The target was 5-carboxymethyl-2-oxo-hex-3-ene-1,7-dioate decarboxylase from Eubacteriales.

Target sequence: MKEESFEISMLIKEIYSDTMAVVSKSLKGSGLTNQQIMVIKLIAHNKKVNISQLCNEMSLAKGTVSGIVSRMEKAGYVKKIKDEHDNRNTYVTFSDKGIEFAKEFRKEINSSFDKVFENFTYDEIKEIKNSLIKLRDGIKETK

Starting antibody Fv, numbered sequentially along each chain: VH: EVTLKESGPALVKPTQTLTLTCTFSGFSFSTSIAAVGWIRQPPGKALEWLANILSFGATDYNPSLKNRLTISKDTSKNQVVLTMTNMDPVDTATYYCARIENGALAVWGQGTMVTVSS VL: DIQMTQSPSSLSASVGDRVTITCLASEDIDNELAWYQQKPGKAPKLLIYAASTLESGVPSRFSGSGSGTDYTLTISSLQPEDFATYYCQQPDFFTYTFGGGTKVEIK

Here is the predicted structure of the unmutated complex.
């Protein structure tokens, strides 16, 4: 039991590392920097973010983040919106161009993963997925 | 090995449209995420970025030149095309294409000199 | 747009000298900076990206340092093949800008 549990833990670490290498290669080829990817990721994940969230996540000063956002807005990728309940809050969300960019970028990353699994049958992929879900849910219950 | 080569006219008259083609090898827009950019350099002057295109079609342009530039791709030919309208003698420069990685111009073509003169 | 100010615009040095070139960004670029070498009649060559990461095949005498707005390219011992013009570049969101260049000449 201990040996199996340790082996499973090491497999998870190895699979994560190898999977991230596939993603990293695709991201590097896009020409985007890590900072650029971070901004896009934060907006995509949260649907909208305020400047304070960006400053915190990026570890950058407010003036610098405001400059980045303004240039992205000028390029047509984002827009600033005011909070209906607090006029002092400015949020950043994707424009239509930004939504399409993020959607196309995600499709290309997903295609990279499809190549990783191309030698598996549909049933094998389904079994792997179900086993990973079971593991994830079991870990959550021990919290 | 990644290589890029620029092709197009060496001489263009004022007001004409310049069309430059970048042909690349060692990577493919059909099989990978990739990015190609165009840069120019007037004789004896600094480098100036013009435009980028990604393999899935996203484009960006130098804001000061945006109304004059169009960048496009031909995935089956491994080509990127830059079009610049209303050429002027101040646009005389060597034009480069380059593969972009991590926000840097990692591999450059040899460049093509374009002279704009009557 | 982010402005890149490079200094000096030119310098004279001897083989074996330690050479430093500076690049100032108009705002914090968080180490997103590249350095290029260009010899007369040739295309630029990438030396360093991400402020301090050496490109494959670049001699170890080249190094990059700095943070925030202030960045430096150092050549620890100048060689005859290092006489060239050097450019910095930042890849801000969807807009690239270059420094004005630094010409390194033989004394």
């Amino acid at each position: 039991m201990k040996e199996e549990s340790f082996e499973i833990s090491m497999l998870i670490k190895e699979i994560y590392s190898d999977t991230m290498a596939v993603v990293s290669k695709s991201l590097k080829g896009s020409g985007l920097t890590n900072q650029q990817i971070m901004v896009i990721k934060l907006i995509a994940h949260n649907k909208k973010v305020n400047i304070s969230q960006l400053c915190n996540e990026m570890s950058l000063a407010k003036g610098t983040v405001s400059g980045i956002v303004s240039r992205m807005e000028k390029a047509g990728y984002v827009k600033k919106i005011k909070d209906e309940h607090d006029n002092r809050n400015t949020y950043v969300t994707f424009s239509d161009k930004g939504i399409e960019f993020a959607k196309e970028f995600r499709k290309e990353i997903n295609s990279s993963f499809d190549k990783v699994f191309e030698n598996f049958t549909y049933d094998e992929i389904k079994e792997i997925k179900n086993s990973l879900i079971k593991l994830r849910d079991g870990i959550k219950e021990t919290k | 090995e990644v290589t890029l080569k620029e092709s197009g006219p060496a001489l263009v008259k004022p007001t004409q449209t310049l069309t430059l083609t970048c042909t690349f090898s060692g990577f493919s827009f059909s099989t990978s995420i990739a990015a190609v950019g165009w840069i120019r350099q007037p004789p004896g002057k600094a480098l100036e970025w013009l435009a980028n295109i990604l393999s899935f079609g996203a484009t960006d342009y130098n804001p000061s030149l945006k109304n004059r530039l169009t960048i496009s791709k031909d995935t089956s030919k491994n080509q990127v095309v830059l079009t610049m309208t209303n050429m002027d003698p101040v646009d005389t420069a060597t034009y480069y294409c380059a593969r972009i990685e991590n926000g840097a111009l990692a591999v450059w073509g040899q460049g093509t000199m374009v002279t704009v003169s009557s | 747009d982010i402005q890149m100010t490079q200094s000096p615009s030119s310098l004279s040095a001897s083989v074996g000298d330690r050479v430093t070139i500076t690049c100032l960004a108009s705002e914090d670029i968080d180490n997103e900076l590249a350095w290029y070498q260009q010899k007369p009649g040739k295309a630029p060559k990438l030396l360093i990206y991400a402020a301090s990461t050496l490109e494959s095949g670049v001699p170890s005498r080249f190094s990059g340092s700095g943070s925030g707005t202030d960045y430096t390219l150092t050549i620890s011992s100048l060689q005859p093949e290092d006489f060239a013009t050097y450019y910095c570049q930042q890849p801000d969101f969807f807009t690239y800008t270059f420094g004005g260049g630094t010409k390194v000449e033989i004394k």

All structures and effects described here came from a computational model of the interface, and none was measured.

The form of the binder carrying heavy-chain N102D and light-chain P91Y was predicted to grip the target less tightly than the start. The aspartate added a backbone hydrogen bond with target K28, while the tyrosine stayed against target T33 but lost the proline's backbone bond to target Q36. That loss may have outweighed the gain, and the start remained the working design.

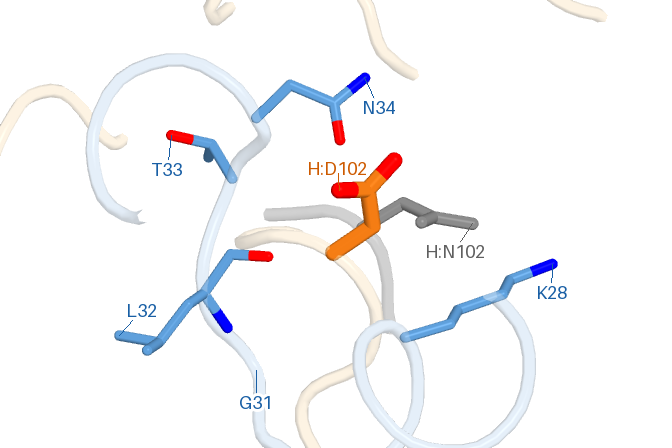
Heavy-chain N102D near target K28 and G31, with the old side chain gray, the new one orange and target residues blue. These views use one predicted model apiece and draw its polar contacts as dashes; a bond that most other predictions lack is treated as absent in the text.

Adding heavy-chain I33Y and light-chain F94R was expected to make binding far weaker. The isoleucine had rested against target S26, S30, F105 and E108, and the phenylalanine against target M72 and Y77. Burying a charge in the latter patch could be costly, but the candidate could not be placed reliably, so the cause remained uncertain.

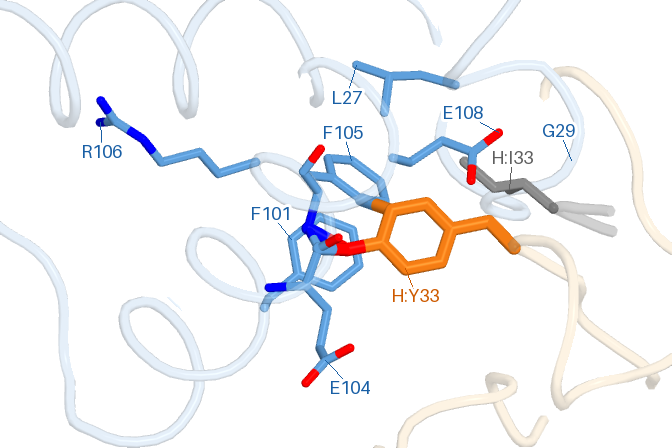
Heavy-chain I33Y near target F101, F105 and E108.

Light-chain D30G and F94Y strengthened predicted binding, and both entered the working design. The glycine traded a contact with target L60 for a backbone hydrogen bond to target Q35. The tyrosine left target M72, settled among target L32, Y77 and F101, and hydrogen-bonded to the backbone of target S30. A ring with a polar tip plausibly suited this mixed surface, although either replacement could have contributed.

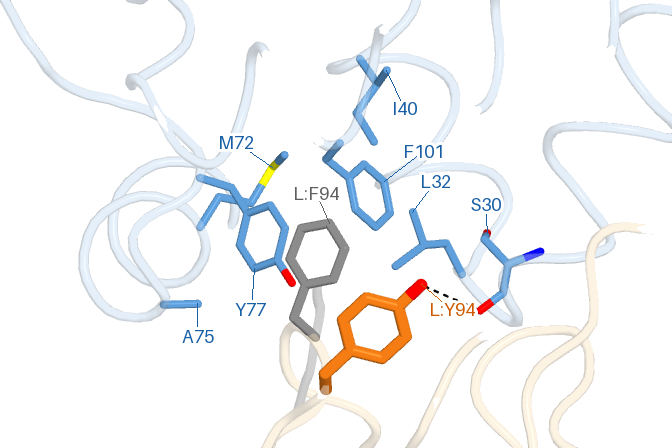
Light-chain F94Y among target S30, L32, Y77 and F101.

The model suggested that heavy-chain A58I and I100P left affinity higher than before, and both were kept. Alanine 58 had made no lasting contact, whereas isoleucine reached target Y77, K97, E100 and F101. Proline 100 only grazed target G29 and G31, loosening the earlier contact with G31. The added nonpolar surface at 58 or a stiffer loop at 100 might have helped.

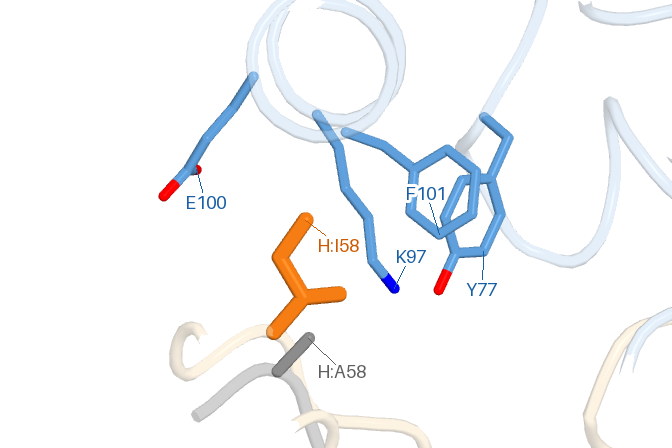
Heavy-chain A58I beside target Y77, K97, E100 and F101.

With heavy-chain A35H and D60Y, the binder was expected to bind less tightly. The histidine kept the backbone bond with target G29 and added contacts to target S30 and G31. The tyrosine still hydrogen-bonded to target Y77 but gave up the aspartate's salt bridge with target K97. Crowding by histidine near the target backbone was one possible cause, though the contacts gave no clear answer.

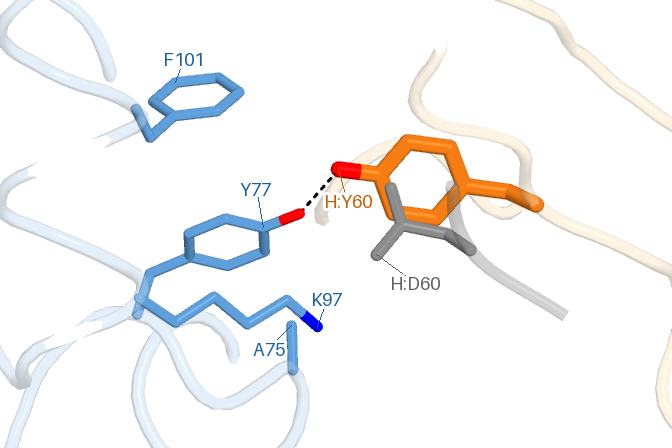
Heavy-chain D60Y near target Y77 and K97.

The candidate bearing heavy-chain L54H and N102R was modelled as holding the target less tightly. Histidine preserved the leucine's contact with target F101. Arginine, replacing an asparagine that had only brushed the surface, brought its positive charge close to target K28, making repulsion a plausible explanation.

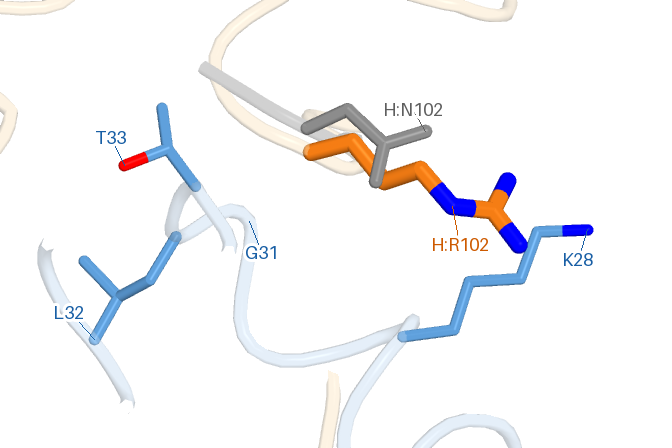
Heavy-chain N102R beside target K28.

Introducing heavy-chain S32Y and L54T was predicted to make little difference to binding. Position 32 remained at the fringe of target E108, and threonine lost the leucine's contact with target F101. The backbone bond between heavy-chain A35 and target G29 also disappeared, although new contacts, including light-chain F93 against target F101, may have compensated. Neither replacement was retained.

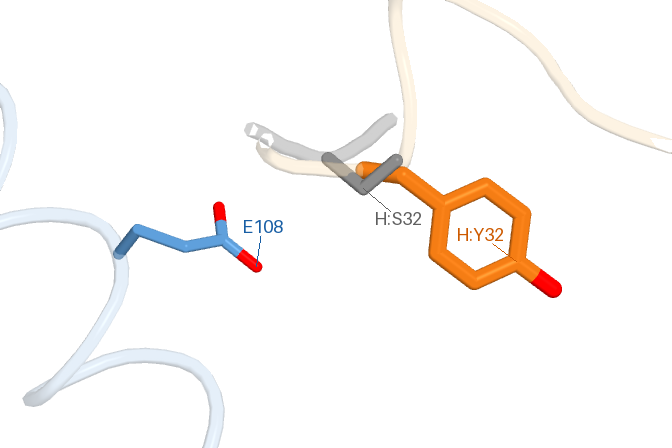
Heavy-chain S32Y near target E108.

Heavy-chain N102Y and light-chain D28E left computed binding essentially unchanged. The tyrosine lay against target S24 and K28 and bonded to the S24 backbone, while the glutamate preserved a hydrogen bond to target T64. Heavy-chain E101, however, lost its salt bridge with target K28, perhaps cancelling any benefit.

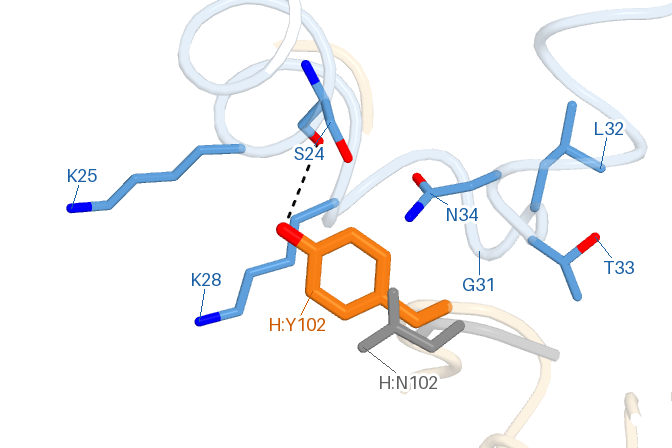
Heavy-chain N102Y near target S24 and K28.

According to the model, heavy-chain P100I and light-chain Y94F left affinity far lower than before. Isoleucine regained its contact with target G31. Phenylalanine, lacking the hydroxyl, lost the bond to the target S30 backbone, withdrew from target L32 and F101, and only skimmed target Y77. The hydroxyl may have anchored the ring, although the loss of proline could also have mattered.

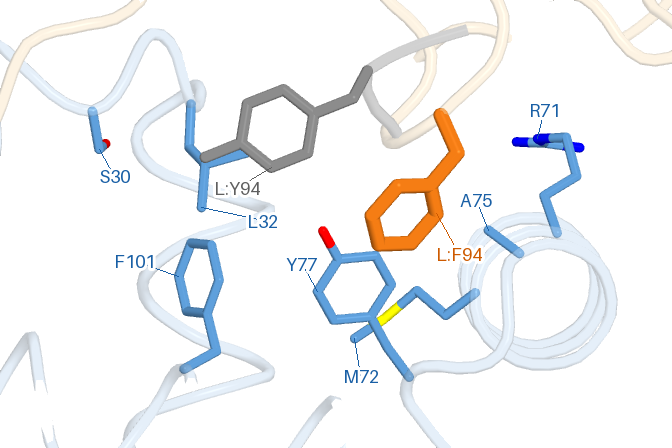
Light-chain Y94F among target S30, L32, Y77 and F101.

With heavy-chain S32R and I58A, the binder was expected to bind about as tightly. Arginine made closer contact with target E108 but also approached the like charge of target K115. Alanine surrendered nearly all of the isoleucine's contacts, suggesting that these were either dispensable or offset by gains around target E108.

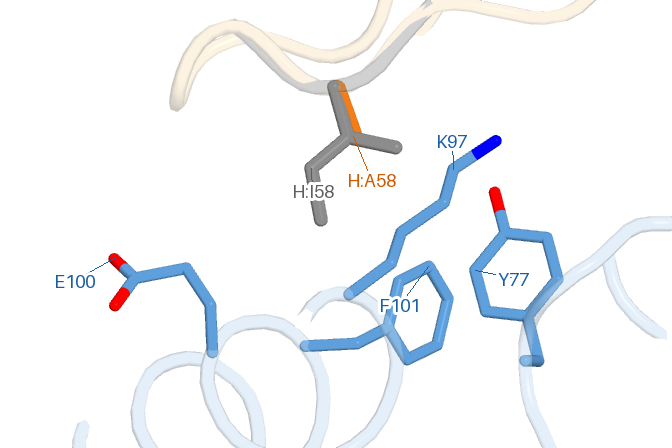
Heavy-chain I58A beside target Y77, K97, E100 and F101.

The form with heavy-chain I33F and I58N was predicted to grip about as tightly as the working design. Phenylalanine kept the contacts with target S30, F105 and E108, extended to target F101 and E104, and added a backbone bond with S30. Asparagine exchanged broad packing for a hydrogen bond to target Y77, and the salt bridge to target K28 was lost. Gains and losses apparently balanced.

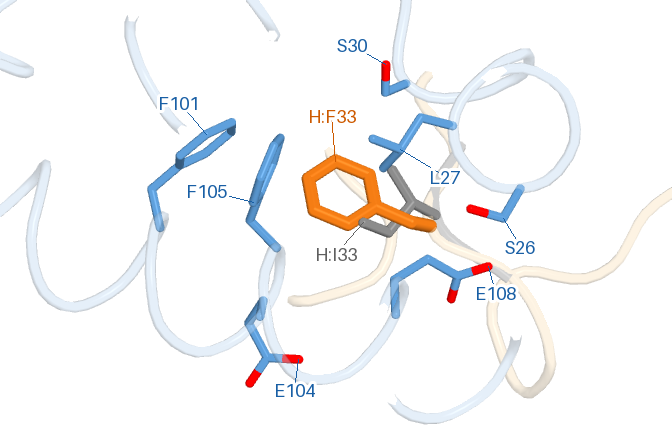
Heavy-chain I33F among target S30, F101, F105 and E108.

Pairing heavy-chain I33F with light-chain G30N was expected to leave binding much the same. The ring again reached target F101 and E104, while asparagine kept the glycine's backbone bond to target Q35 and added one from its side chain. The salt bridge to target K28 again disappeared, possibly offsetting these additions.

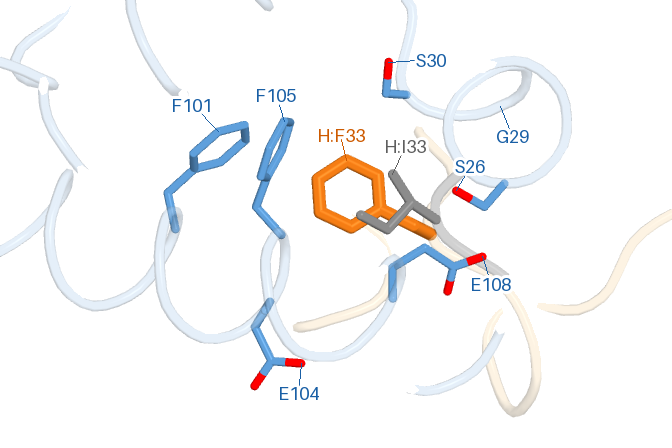
Heavy-chain I33F near target S30, E104 and F105.

Heavy-chain R99W and light-chain D92T left predicted binding about where it had been. The arginine had scarcely reached target G29, and tryptophan found no stable partner. Threonine stayed against target R71 without the aspartate's salt bridge, suggesting that this charge pair was not essential.

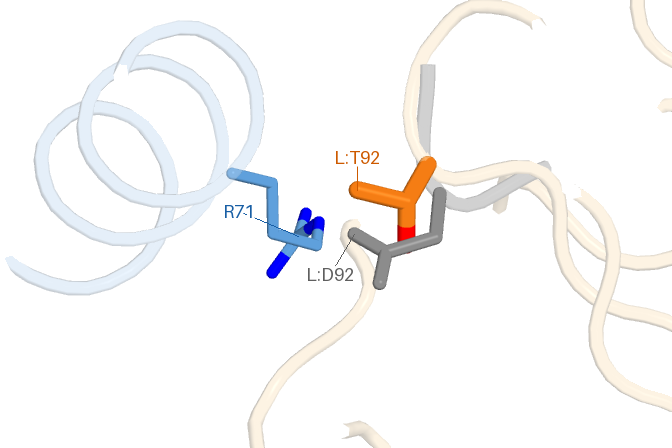
Light-chain D92T beside target R71.

The model indicated that heavy-chain L54S and light-chain D92E lowered affinity. Serine lost the contact with target F101, while the longer glutamate moved the salt bridge from target R71 to K74. Candidates with threonine at either position had tolerated similar losses, so the contacts alone did not explain the decline.

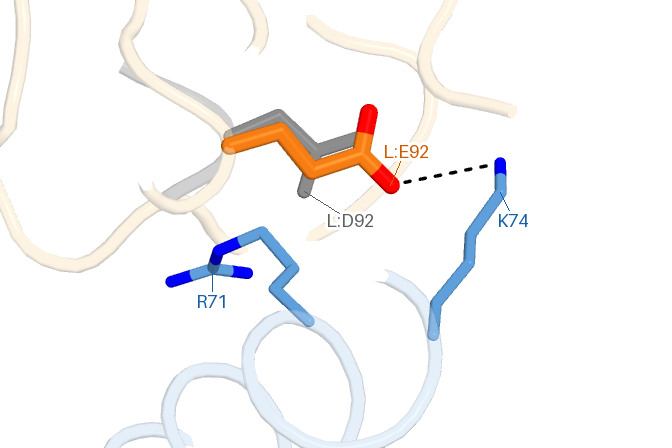
Light-chain D92E near target R71 and K74.

With heavy-chain D60F and light-chain F93W, the binder was expected to bind more tightly, and both replacements joined the working design. Tryptophan retained the contacts with target L32, Q36, I40, M72, A75 and Y77 and also reached target F101. Phenylalanine 60 lay against target Y77, giving up the aspartate's hydrogen bond there and its salt bridge with target K97. Fuller coverage of this largely hydrophobic surface probably outweighed the polar losses, though neither replacement was tested alone.

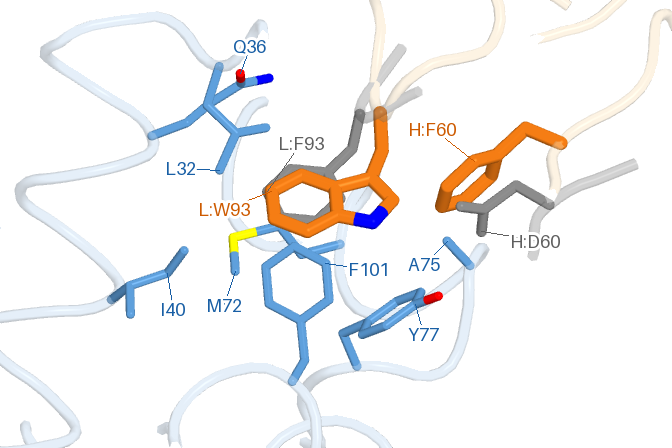
Light-chain F93W and heavy-chain D60F among target L32, I40, M72, Y77 and F101.

The candidate with heavy-chain N102Q and light-chain Y94F was predicted to grip far less tightly. Glutamine moved against target K28, which lost its salt bridge to heavy-chain E101. Phenylalanine touched target G31 and L32 but lost target F101 and the bond to the target S30 backbone. A large decline had now accompanied Y94F with two different partners, pointing to the missing hydroxyl as the likely cause.

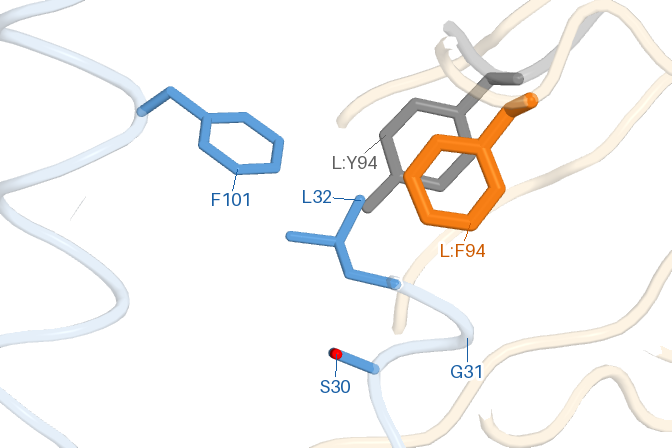
Light-chain Y94F near target S30, G31, L32 and F101.

The highest-ranked design of the series thus carried heavy-chain A58I, D60F and I100P with light-chain D30G, F93W and F94Y. Its interface was modelled with confidence, and its predicted binding was far stronger than that of the start.

Final design: VH: EVTLKESGPALVKPTQTLTLTCTFSGFSFSTSIAAVGWIRQPPGKALEWLANILSFGITFYNPSLKNRLTISKDTSKNQVVLTMTNMDPVDTATYYCARPENGALAVWGQGTMVTVSS VL: DIQMTQSPSSLSASVGDRVTITCLASEDIGNELAWYQQKPGKAPKLLIYAASTLESGVPSRFSGSGSGTDYTLTISSLQPEDFATYYCQQPDWYTYTFGGGTKVEIK

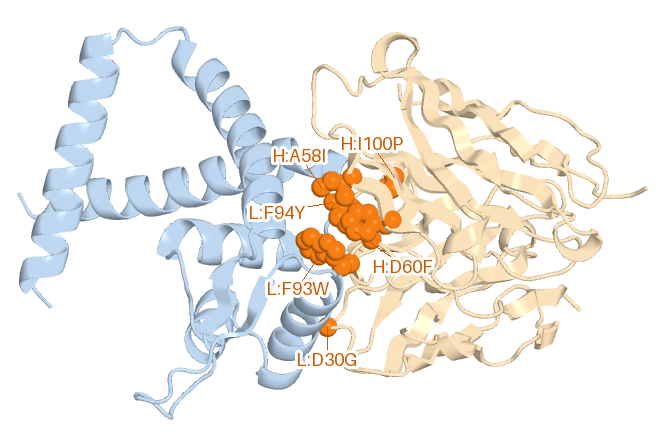
The whole final complex, with the target pale blue, the binder pale orange and side chains that differ from the start as orange spheres.

The predictions favored a binder that covered the hydrophobic surface around target L32, M72, Y77 and F101 with aromatic side chains. The strongest case was for tyrosine at light-chain 94, whose ring packed there while its hydroxyl reached the target S30 backbone. Light-chain W93 and heavy-chain F60 were favored as a pair. Nonpolar heavy-chain I33, L54, F56 and I58 extended the coverage along target F101 to E108, although enlarging position 33 brought no net gain. Light-chain G30 and heavy-chain P100 each accompanied an improvement, without their own effects being isolated.

Polar contacts surrounded this core. Heavy-chain A35 and G103 paired with the backbone of target G29 and G31, light-chain E32 bonded to target T33 and Q35, and the acidic heavy-chain E101 and light-chain E27 met target K28 and R71, respectively. Because replacements came in pairs, the cautions were inferences. The predictions argued most strongly against phenylalanine or arginine at light-chain 94, and more tentatively against a positive charge beside target K28 or added bulk at heavy-chain 35 and light-chain 91.